The target is 7,8-dihydroneopterin aldolase from Blastochloris.

Target sequence: MSGHAGDRLFVTGLTLHAFHGCHAFEAKLGQRFVLDLVLELDLAAAAASDRLEDTASYDAIVEVARDAFCSRRFKLVEAAAGAVADALLAAFERLECVRVTVHKPNAPLEAVFADVGATLVRRRPQS

Starting minibinder sequence: SFKRYIEENIAGLPKQNREYIWALYNYIMETERESDSPEAKEEAEKVKRIIRHLVPIKRRQAAQ

The two are predicted to dock like this:
């Protein structure tokens, strides 16, 4: 077992208005999406030092995720989740893995449901 | 009327959900105002069906 297995930061319930979807009314009106983010990185240094530079700040995580999610429209939530994951990996070089869940609770389906969405996992390539 | 159906059935929903349903309703009105084409009518009817599924099933069934 590695010395930091299971270390993670998280942001749960990040609520954003965006225009993703395949329907013309989705592109025009947008809707509420909810993001859950899990960021895997070694937290040992931050836990010992109590210094912000040894971790990833929640402010920075939220700003990067919001910009990547909202800066352009995607047809698929999978693509939007991928854009967020890629942006987080690019912004935080110490990030080893990220899990992005995009919730689309108001998806325009002819069905009654509580929630729909996608979870995407991206891992930094080892080199 | 469909507007009256909405008024009667969404009061118990969170404010954000009510605002979204009204935005969809306004989209229907704009679509029908801008075109009489079969495509515009089909779009409007699709959005009406979507609205009906955003309202709780219990409330929709009770209103019938």
């Amino acid at each position: 077992m590695s010395g930091h297995a299971g270390d993670r930061l998280f942001v749960t319930g990040l609520t954003l208005h965006a225009f993703h979807g395949c329907h013309a009314f989705e592109a025009k009106l947008g809707q509420r999406f909810v993001l859950d983010l899990v960021l895997e990185l070694d937290l040992a240094a931050a836990a010992a030092s109590d210094r912000l530079e040894d971790t990833a700040s929640y402010d920075a995580i939220v700003e990067v995720a919001r910009d990547a999610f909202c800066s352009r429209r995607f047809k698929l939530v999978e693509a939007a989740a991928g854009a967020v994951a890629d942006a987080l990996l690019a912004a935080f070089e110490r990030l080893e893995c990220v899990r992005v869940t995009v919730h689309k609770p108001n998806a325009p389906l002819e069905a009654v449901f509580a929630d729909v969405g996608a979870t995407l996992v991206r891992r930094r390539p080892q080199s | 009327s469909f507007k009256r159906y909405i008024e009667e059935n969404i009061a118990g929903l969170p404010k954000q959900n009510r605002e979204y349903i009204w935005a969809l309703y306004n989209y229907i009105m704009e679509t029908e105002r801008e075109s009489d084409s079969p495509e515009a009518k089909e779009e409007a009817e699709k959005v009406k069906r979507i609205i009906r599924h955003l309202v709780p099933i219990k409330r929709r069934q009770a209103a019938q």

All structures and outcomes here are computed predictions rather than measurements, and real binding may differ.

Trial 1 makes the swaps Y20V and K46R in the starting design, our first reference, and the modelled interaction gets much weaker. In the reference, Tyr20 on binder helix 2 rests against the target's Gln31 and Asn106, while Lys46 on helix 3 only grazes target His23. The variant cannot be placed reliably, so its contacts are unknown. Valine is probably too short to cover the surface that tyrosine does, though either swap could contribute.

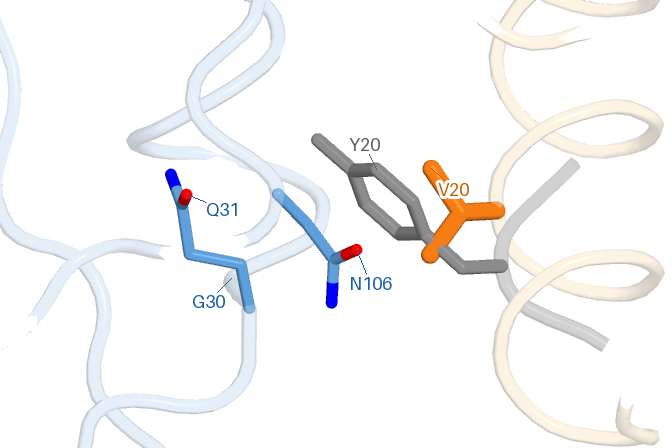
Y20V beside target Gly30, Gln31 and Asn106, with the old side chain gray, the new one orange and target residues blue. These views use one predicted model apiece and draw its polar contacts as dashes; only those that persist from model to model count as bonds in the text.

Trial 2 pairs E43Y with K46R, which weakens the modelled interaction. Binder Glu43, on helix 3, lies at the fringe of the interface, brushing target Ala24 and Phe25. An aromatic ring might seem a natural partner for that phenylalanine, but no dependable arrangement emerges. The light original contacts of the two positions do not explain the loss.

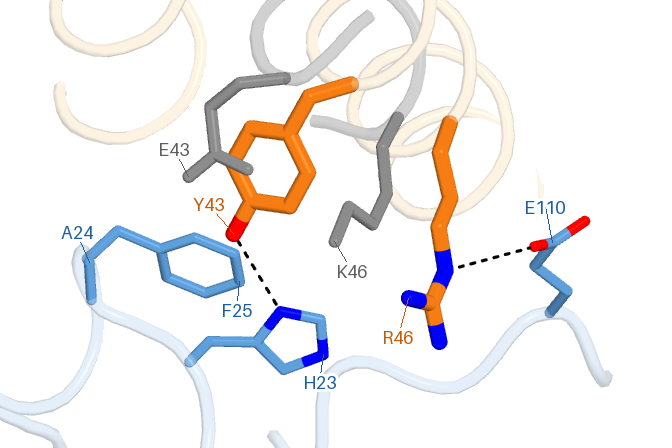
E43Y and K46R with target His23, Ala24, Phe25 and Glu110.

With E43S and I50K in trial 3, the predicted interaction becomes far weaker. Ile50 on binder helix 3 normally nestles against target Phe25 and Pro108, both nonpolar. The variant's placement is uncertain, but a likely problem is that lysine brings a charge to this greasy patch, where it would give up water for little in return.

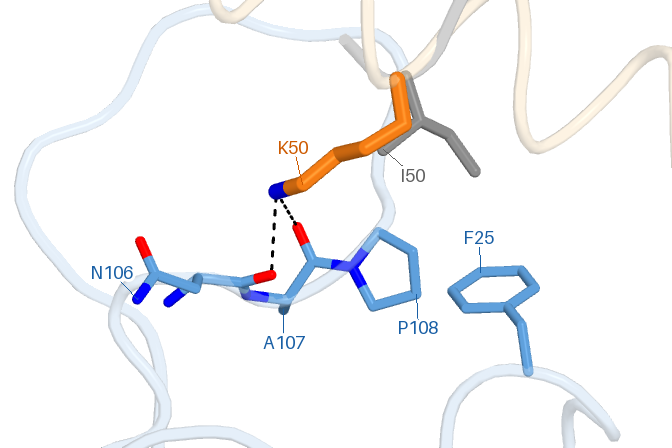
I50K with target Phe25, Asn106, Ala107 and Pro108.

Trial 4 tries Q16S and E43R, and the modelled interaction gets weaker. Gln16 on binder helix 2 hydrogen-bonds to target Arg32 in the reference. Serine may be too short to keep that bond, and the other swap reverses a charge at the fringe. Without a trustworthy structure for the variant, both remain possible causes.

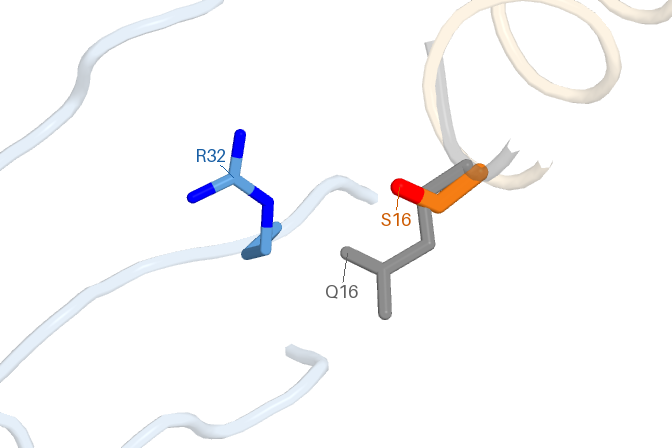
Q16S next to target Arg32.

In trial 5, L24E and Y27N leave the modelled interaction much weaker. Both positions are on binder helix 2, where Leu24 lies against target Phe25 and Tyr27 against Phe25 and Lys28. The new contacts cannot be read, but two polar replacements plausibly strip away much of the nonpolar cover around the target's ring.

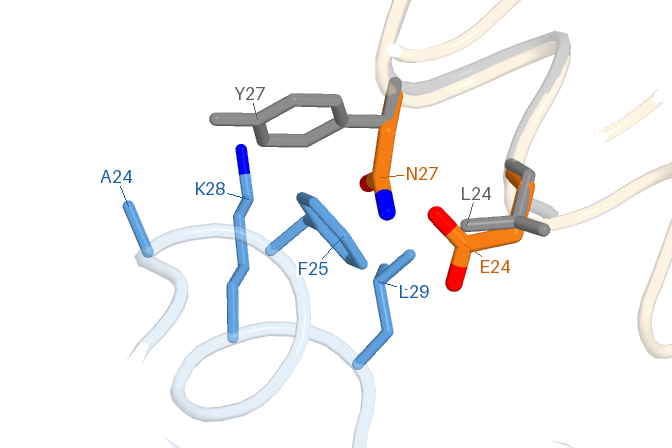
Y27N and L24E, overlaid on the reference pose, with target Ala24, Phe25, Lys28 and Leu29.

Trial 6 introduces K46E and H53W, and the modelled interaction gets much stronger. On binder helix 3, Glu46 forms a hydrogen bond to target His23, which lysine only skimmed. Trp53 keeps histidine's contacts with target Glu110 and Ala111, and its larger ring also reaches Val112. Binder Ile50 loses its contact with target Phe25, but a hydrogen-bond acceptor and a broader packing surface appear to outweigh that. The credit cannot be divided between the swaps, and both pass into the new reference.

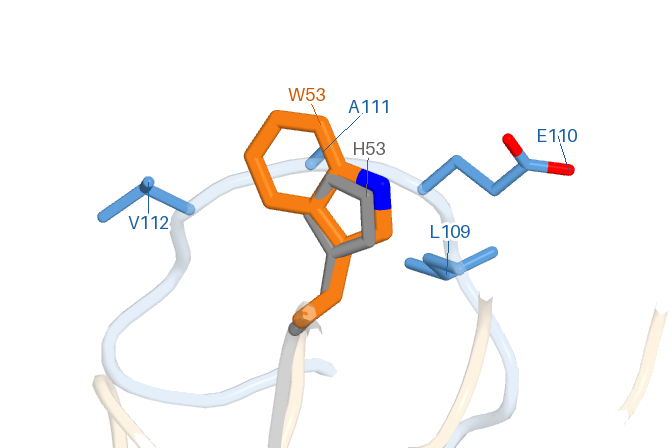
H53W with target Leu109, Glu110, Ala111 and Val112.

Q16H and E30D, in trial 7, strengthen the predicted interaction. On binder helix 2, His16 still leans on target Arg32 but lacks glutamine's hydrogen bond. The shorter Asp30 gives up the salt bridge that Glu30 made with target Lys28. These contacts do not explain the gain, although they suggest that neither polar link is essential. Both swaps are carried forward.

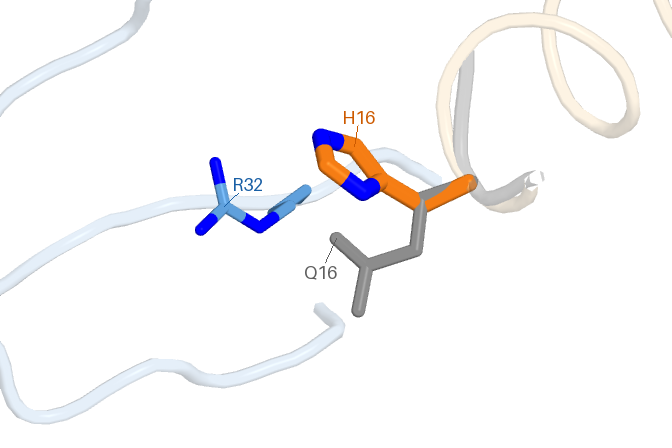
Q16H next to target Arg32.

Trial 8 combines E43F, W53K and Q61V, giving a far weaker modelled interaction. Besides altering the fringe of binder helix 3, this removes the tryptophan that spans target Glu110 to Val112 and the glutamine that hydrogen-bonds to the backbone of target Ala114. The variant has no clear position on the target. Lysine lacks a broad ring and valine's side chain cannot hydrogen-bond, so either could be costly.

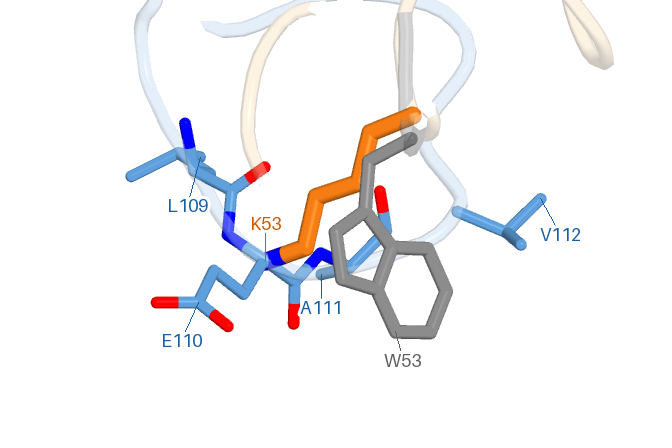
W53K, overlaid on the reference pose, with target Leu109, Glu110, Ala111 and Val112.

Trial 9 makes A23F and L24F, and the modelled interaction weakens sharply. In the reference, binder Ala23 just reaches target Leu29 from helix 2, and its neighbor Leu24 sits against target Phe25. Phenylalanine suits those partners chemically, yet no reliable complex is predicted. Two adjacent rings may be more bulk than the space can hold.

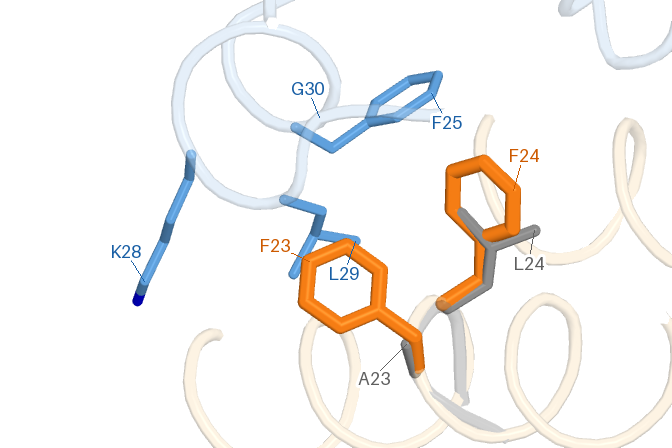
L24F and A23F, overlaid on the reference pose, with target Phe25, Lys28, Leu29 and Gly30.

After A23V and E46L in trial 10, the predicted interaction is much weaker. Leucine cannot supply the hydrogen bond that binder Glu46 makes to target His23, and valine is less comfortable in a helix than alanine. Both explanations are inferences from chemistry, since the variant's contacts are unresolved.

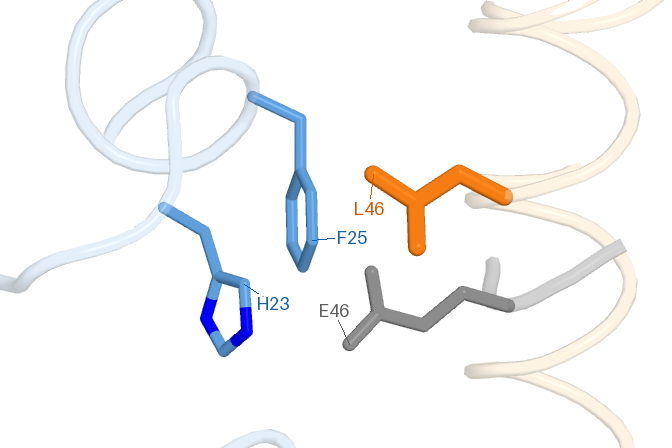
E46L with target His23 and Phe25.

Trial 11 brings together L24K, E43R and I50M, and the modelled interaction gets far weaker. Binder Leu24, a partner of target Phe25, becomes charged, and binder Ile50, against target Pro108, becomes a more flexible methionine. Where this variant would sit is unclear. The outcome fits a need for a nonpolar side chain at position 24, but three simultaneous swaps cannot establish that.

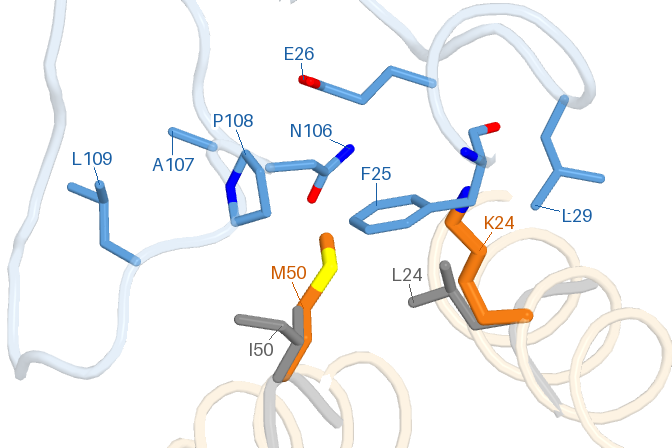
L24K and I50M, overlaid on the reference pose, with target residues including Phe25, Leu29 and Pro108.

Y20M and Y27E make up trial 12, and they greatly weaken the modelled interaction. In the reference, binder Tyr20 covers target Gln31 and Asn106, while Tyr27 covers target Phe25, Lys28 and Leu29. Glutamate could in principle pair with that lysine, but the prediction settles on no credible arrangement. Losing both rings probably costs helix 2 much of its packing surface.

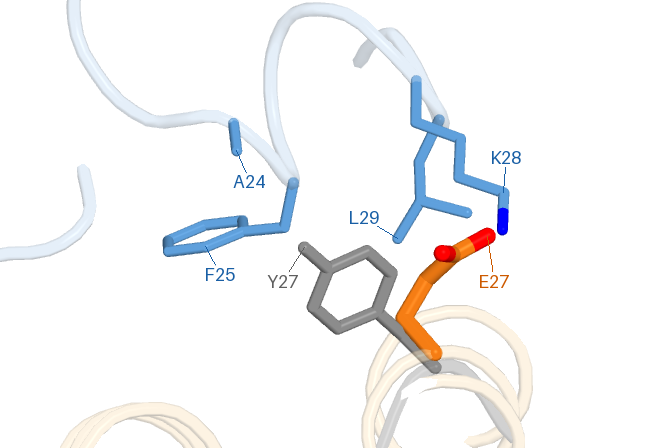
Y27E, overlaid on the reference pose, with target Ala24, Phe25, Lys28 and Leu29.

Trial 13 tests A23M, E46L and R49K, and the modelled interaction comes out much weaker. Binder Met23 gains fuller contact with target Leu29, but Leu46 merely brushes target His23 and Phe25, with no hydrogen bond. Also on helix 3, Arg49 had both packed against target Glu110 and formed a salt bridge with it, whereas Lys49 holds no lasting contact despite having the same charge. The two lost polar links seem to outweigh the added packing.

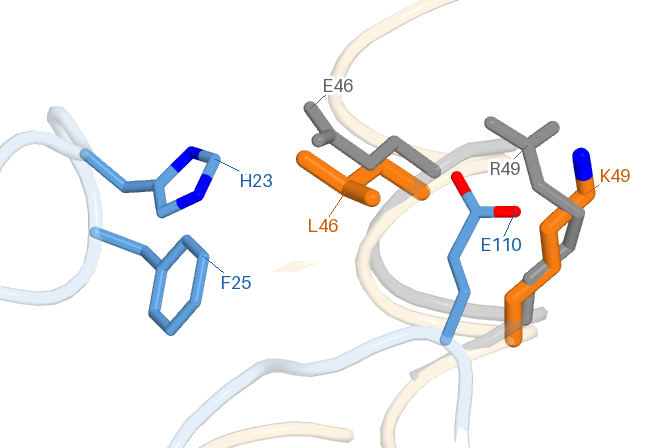
E46L and R49K with target His23, Phe25 and Glu110.

In trial 14, H16E, W53Y and I57R leave the modelled interaction about the same. Binder Glu16 gains a salt bridge to target Arg32. On helix 3, Ile57 had rested on target Val112 and Phe113; arginine keeps the Phe113 contact and hydrogen-bonds to the target backbone at Pro105, Ala107, Leu109 and Ala111. Binder Ile50 and Pro56 also pick up target Phe25 and Val112, respectively. However, neither Tyr53 nor Arg57 packs against Val112, and binder Lys58 loses its bond to the backbone of target Pro105. Gains and losses may cancel, and the reference stays.

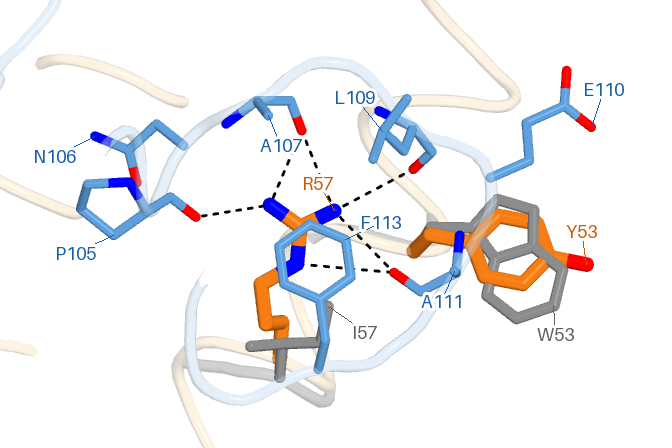
I57R and W53Y with target residues including Pro105, Ala107, Leu109, Ala111 and Phe113.

Trial 15 applies L24A and R60K, with a far weaker predicted interaction as the result. Binder Arg60, on helix 3, makes only glancing contact with target Val112, so suspicion falls on shortening Leu24 beside target Phe25, although the variant gives no usable structure. Charged, larger and smaller replacements for Leu24 have now all fared badly, always alongside other swaps.

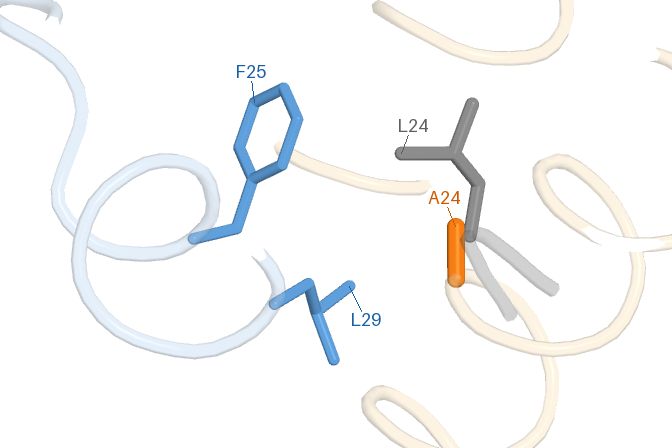
L24A with target Phe25 and Leu29.

With P56I, I57R and Q61E in trial 16, the modelled interaction gets stronger. Binder Arg57 hydrogen-bonds to the backbone of target Ala107, Leu109 and Ala111 while keeping isoleucine's contacts with Val112 and Phe113. Arginine suits such a loop because its tip can donate to several carbonyls while its stem packs. Binder Ile56 only grazes target Val112, but removing proline may steady helix 3. Binder Ile50 regains target Phe25 and Arg60 settles against Val112, while Glu61 loses the backbone bond to target Ala114. No single swap is isolated, and all three join the reference.

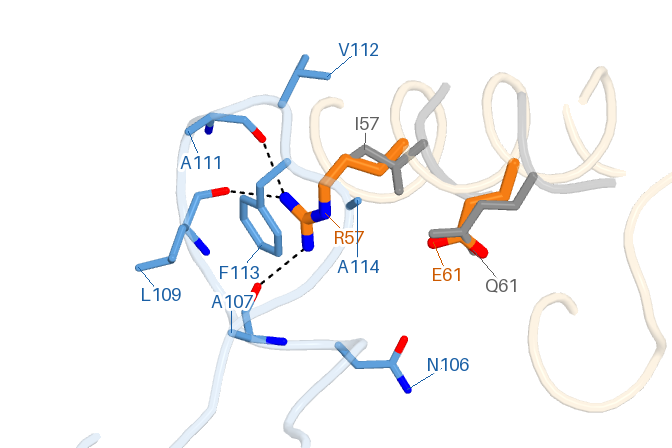
I57R and Q61E with target residues including Ala107, Leu109, Ala111, Val112, Phe113 and Ala114.

Trial 17 makes E46Q and W53Y, and the modelled interaction is essentially unchanged. Binder Tyr53 meets target Glu110, Ala111 and Val112, as tryptophan does. Gln46 loses the hydrogen bond to target His23, and binder Lys58 loses its bond to the backbone of target Pro105, while Ile56 gains packing against Val112. The His23 bond therefore looks dispensable in this setting. Neither swap is kept.

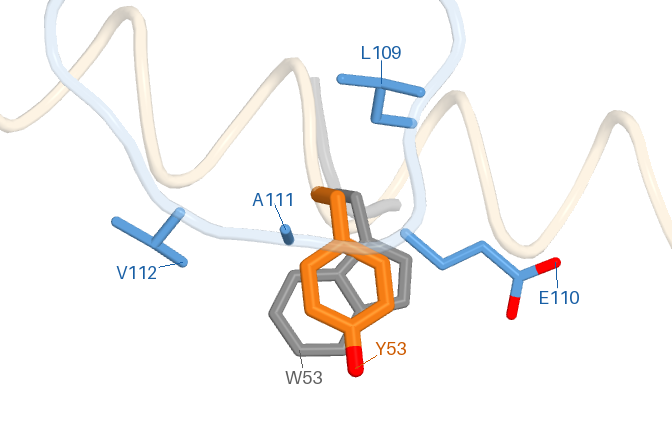
W53Y with target Leu109, Glu110, Ala111 and Val112.

For R33E and W53Y in trial 18, the predicted interaction holds roughly level. Position 33 on binder helix 2 has no persistent target contact with either side chain, and Tyr53 again retains tryptophan's partners. Binder Ile56 gains contact with target Val112 as Tyr27 loses target Leu29. Tyrosine appears to be an adequate substitute at position 53, but the reference is retained.

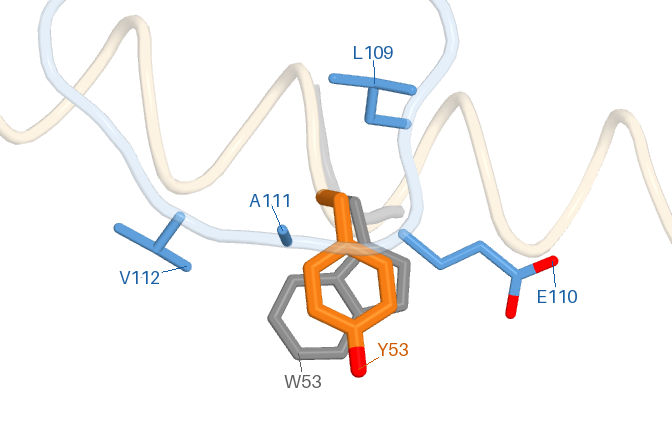
W53Y beside target Leu109, Glu110, Ala111 and Val112.

The best design overall comes from trial 16 and carries Q16H, E30D, K46E, H53W, P56I, I57R and Q61E. Its modelled interaction is much stronger than the starting design's, and its interface is predicted with confidence.

Final sequence: SFKRYIEENIAGLPKHNREYIWALYNYIMDTERESDSPEAKEEAEEVKRIIRWLVIRKRREAAQ

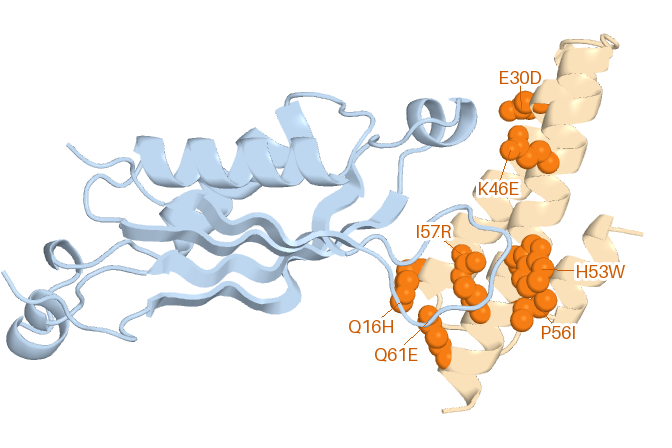
The whole final complex, with the target pale blue, the binder pale orange and side chains that differ from the start as orange spheres.

The predictions favor a binder that surrounds target Phe25 with nonpolar and aromatic side chains: Leu24 and Tyr27 from helix 2, and Val47 and Ile50 from helix 3. Elsewhere on helix 2, Tyr20 offers a broad ring to target Gln31 and Asn106, and His16 lies against target Arg32.

Along the target loop from Pro105 to Phe113, they favor packing combined with hydrogen-bond donors. That means tryptophan or tyrosine at binder position 53, arginine at 57 to reach the loop's backbone, and arginine at 49 to pair with target Glu110. Binder Leu54 and Lys58 add contacts around target Asn106, and Arg60 rests on target Val112. Near target His23, binder position 46 appears to suit glutamate or glutamine.

The predictions argue against charges at binder positions 24, 27 and 50, resizing Leu24, enlarging Ala23, removing the rings at 20, 27 or 53, and placing leucine at 46 or lysine at 49. Because every trial changes more than one residue, each of these preferences is an inference from combined swaps.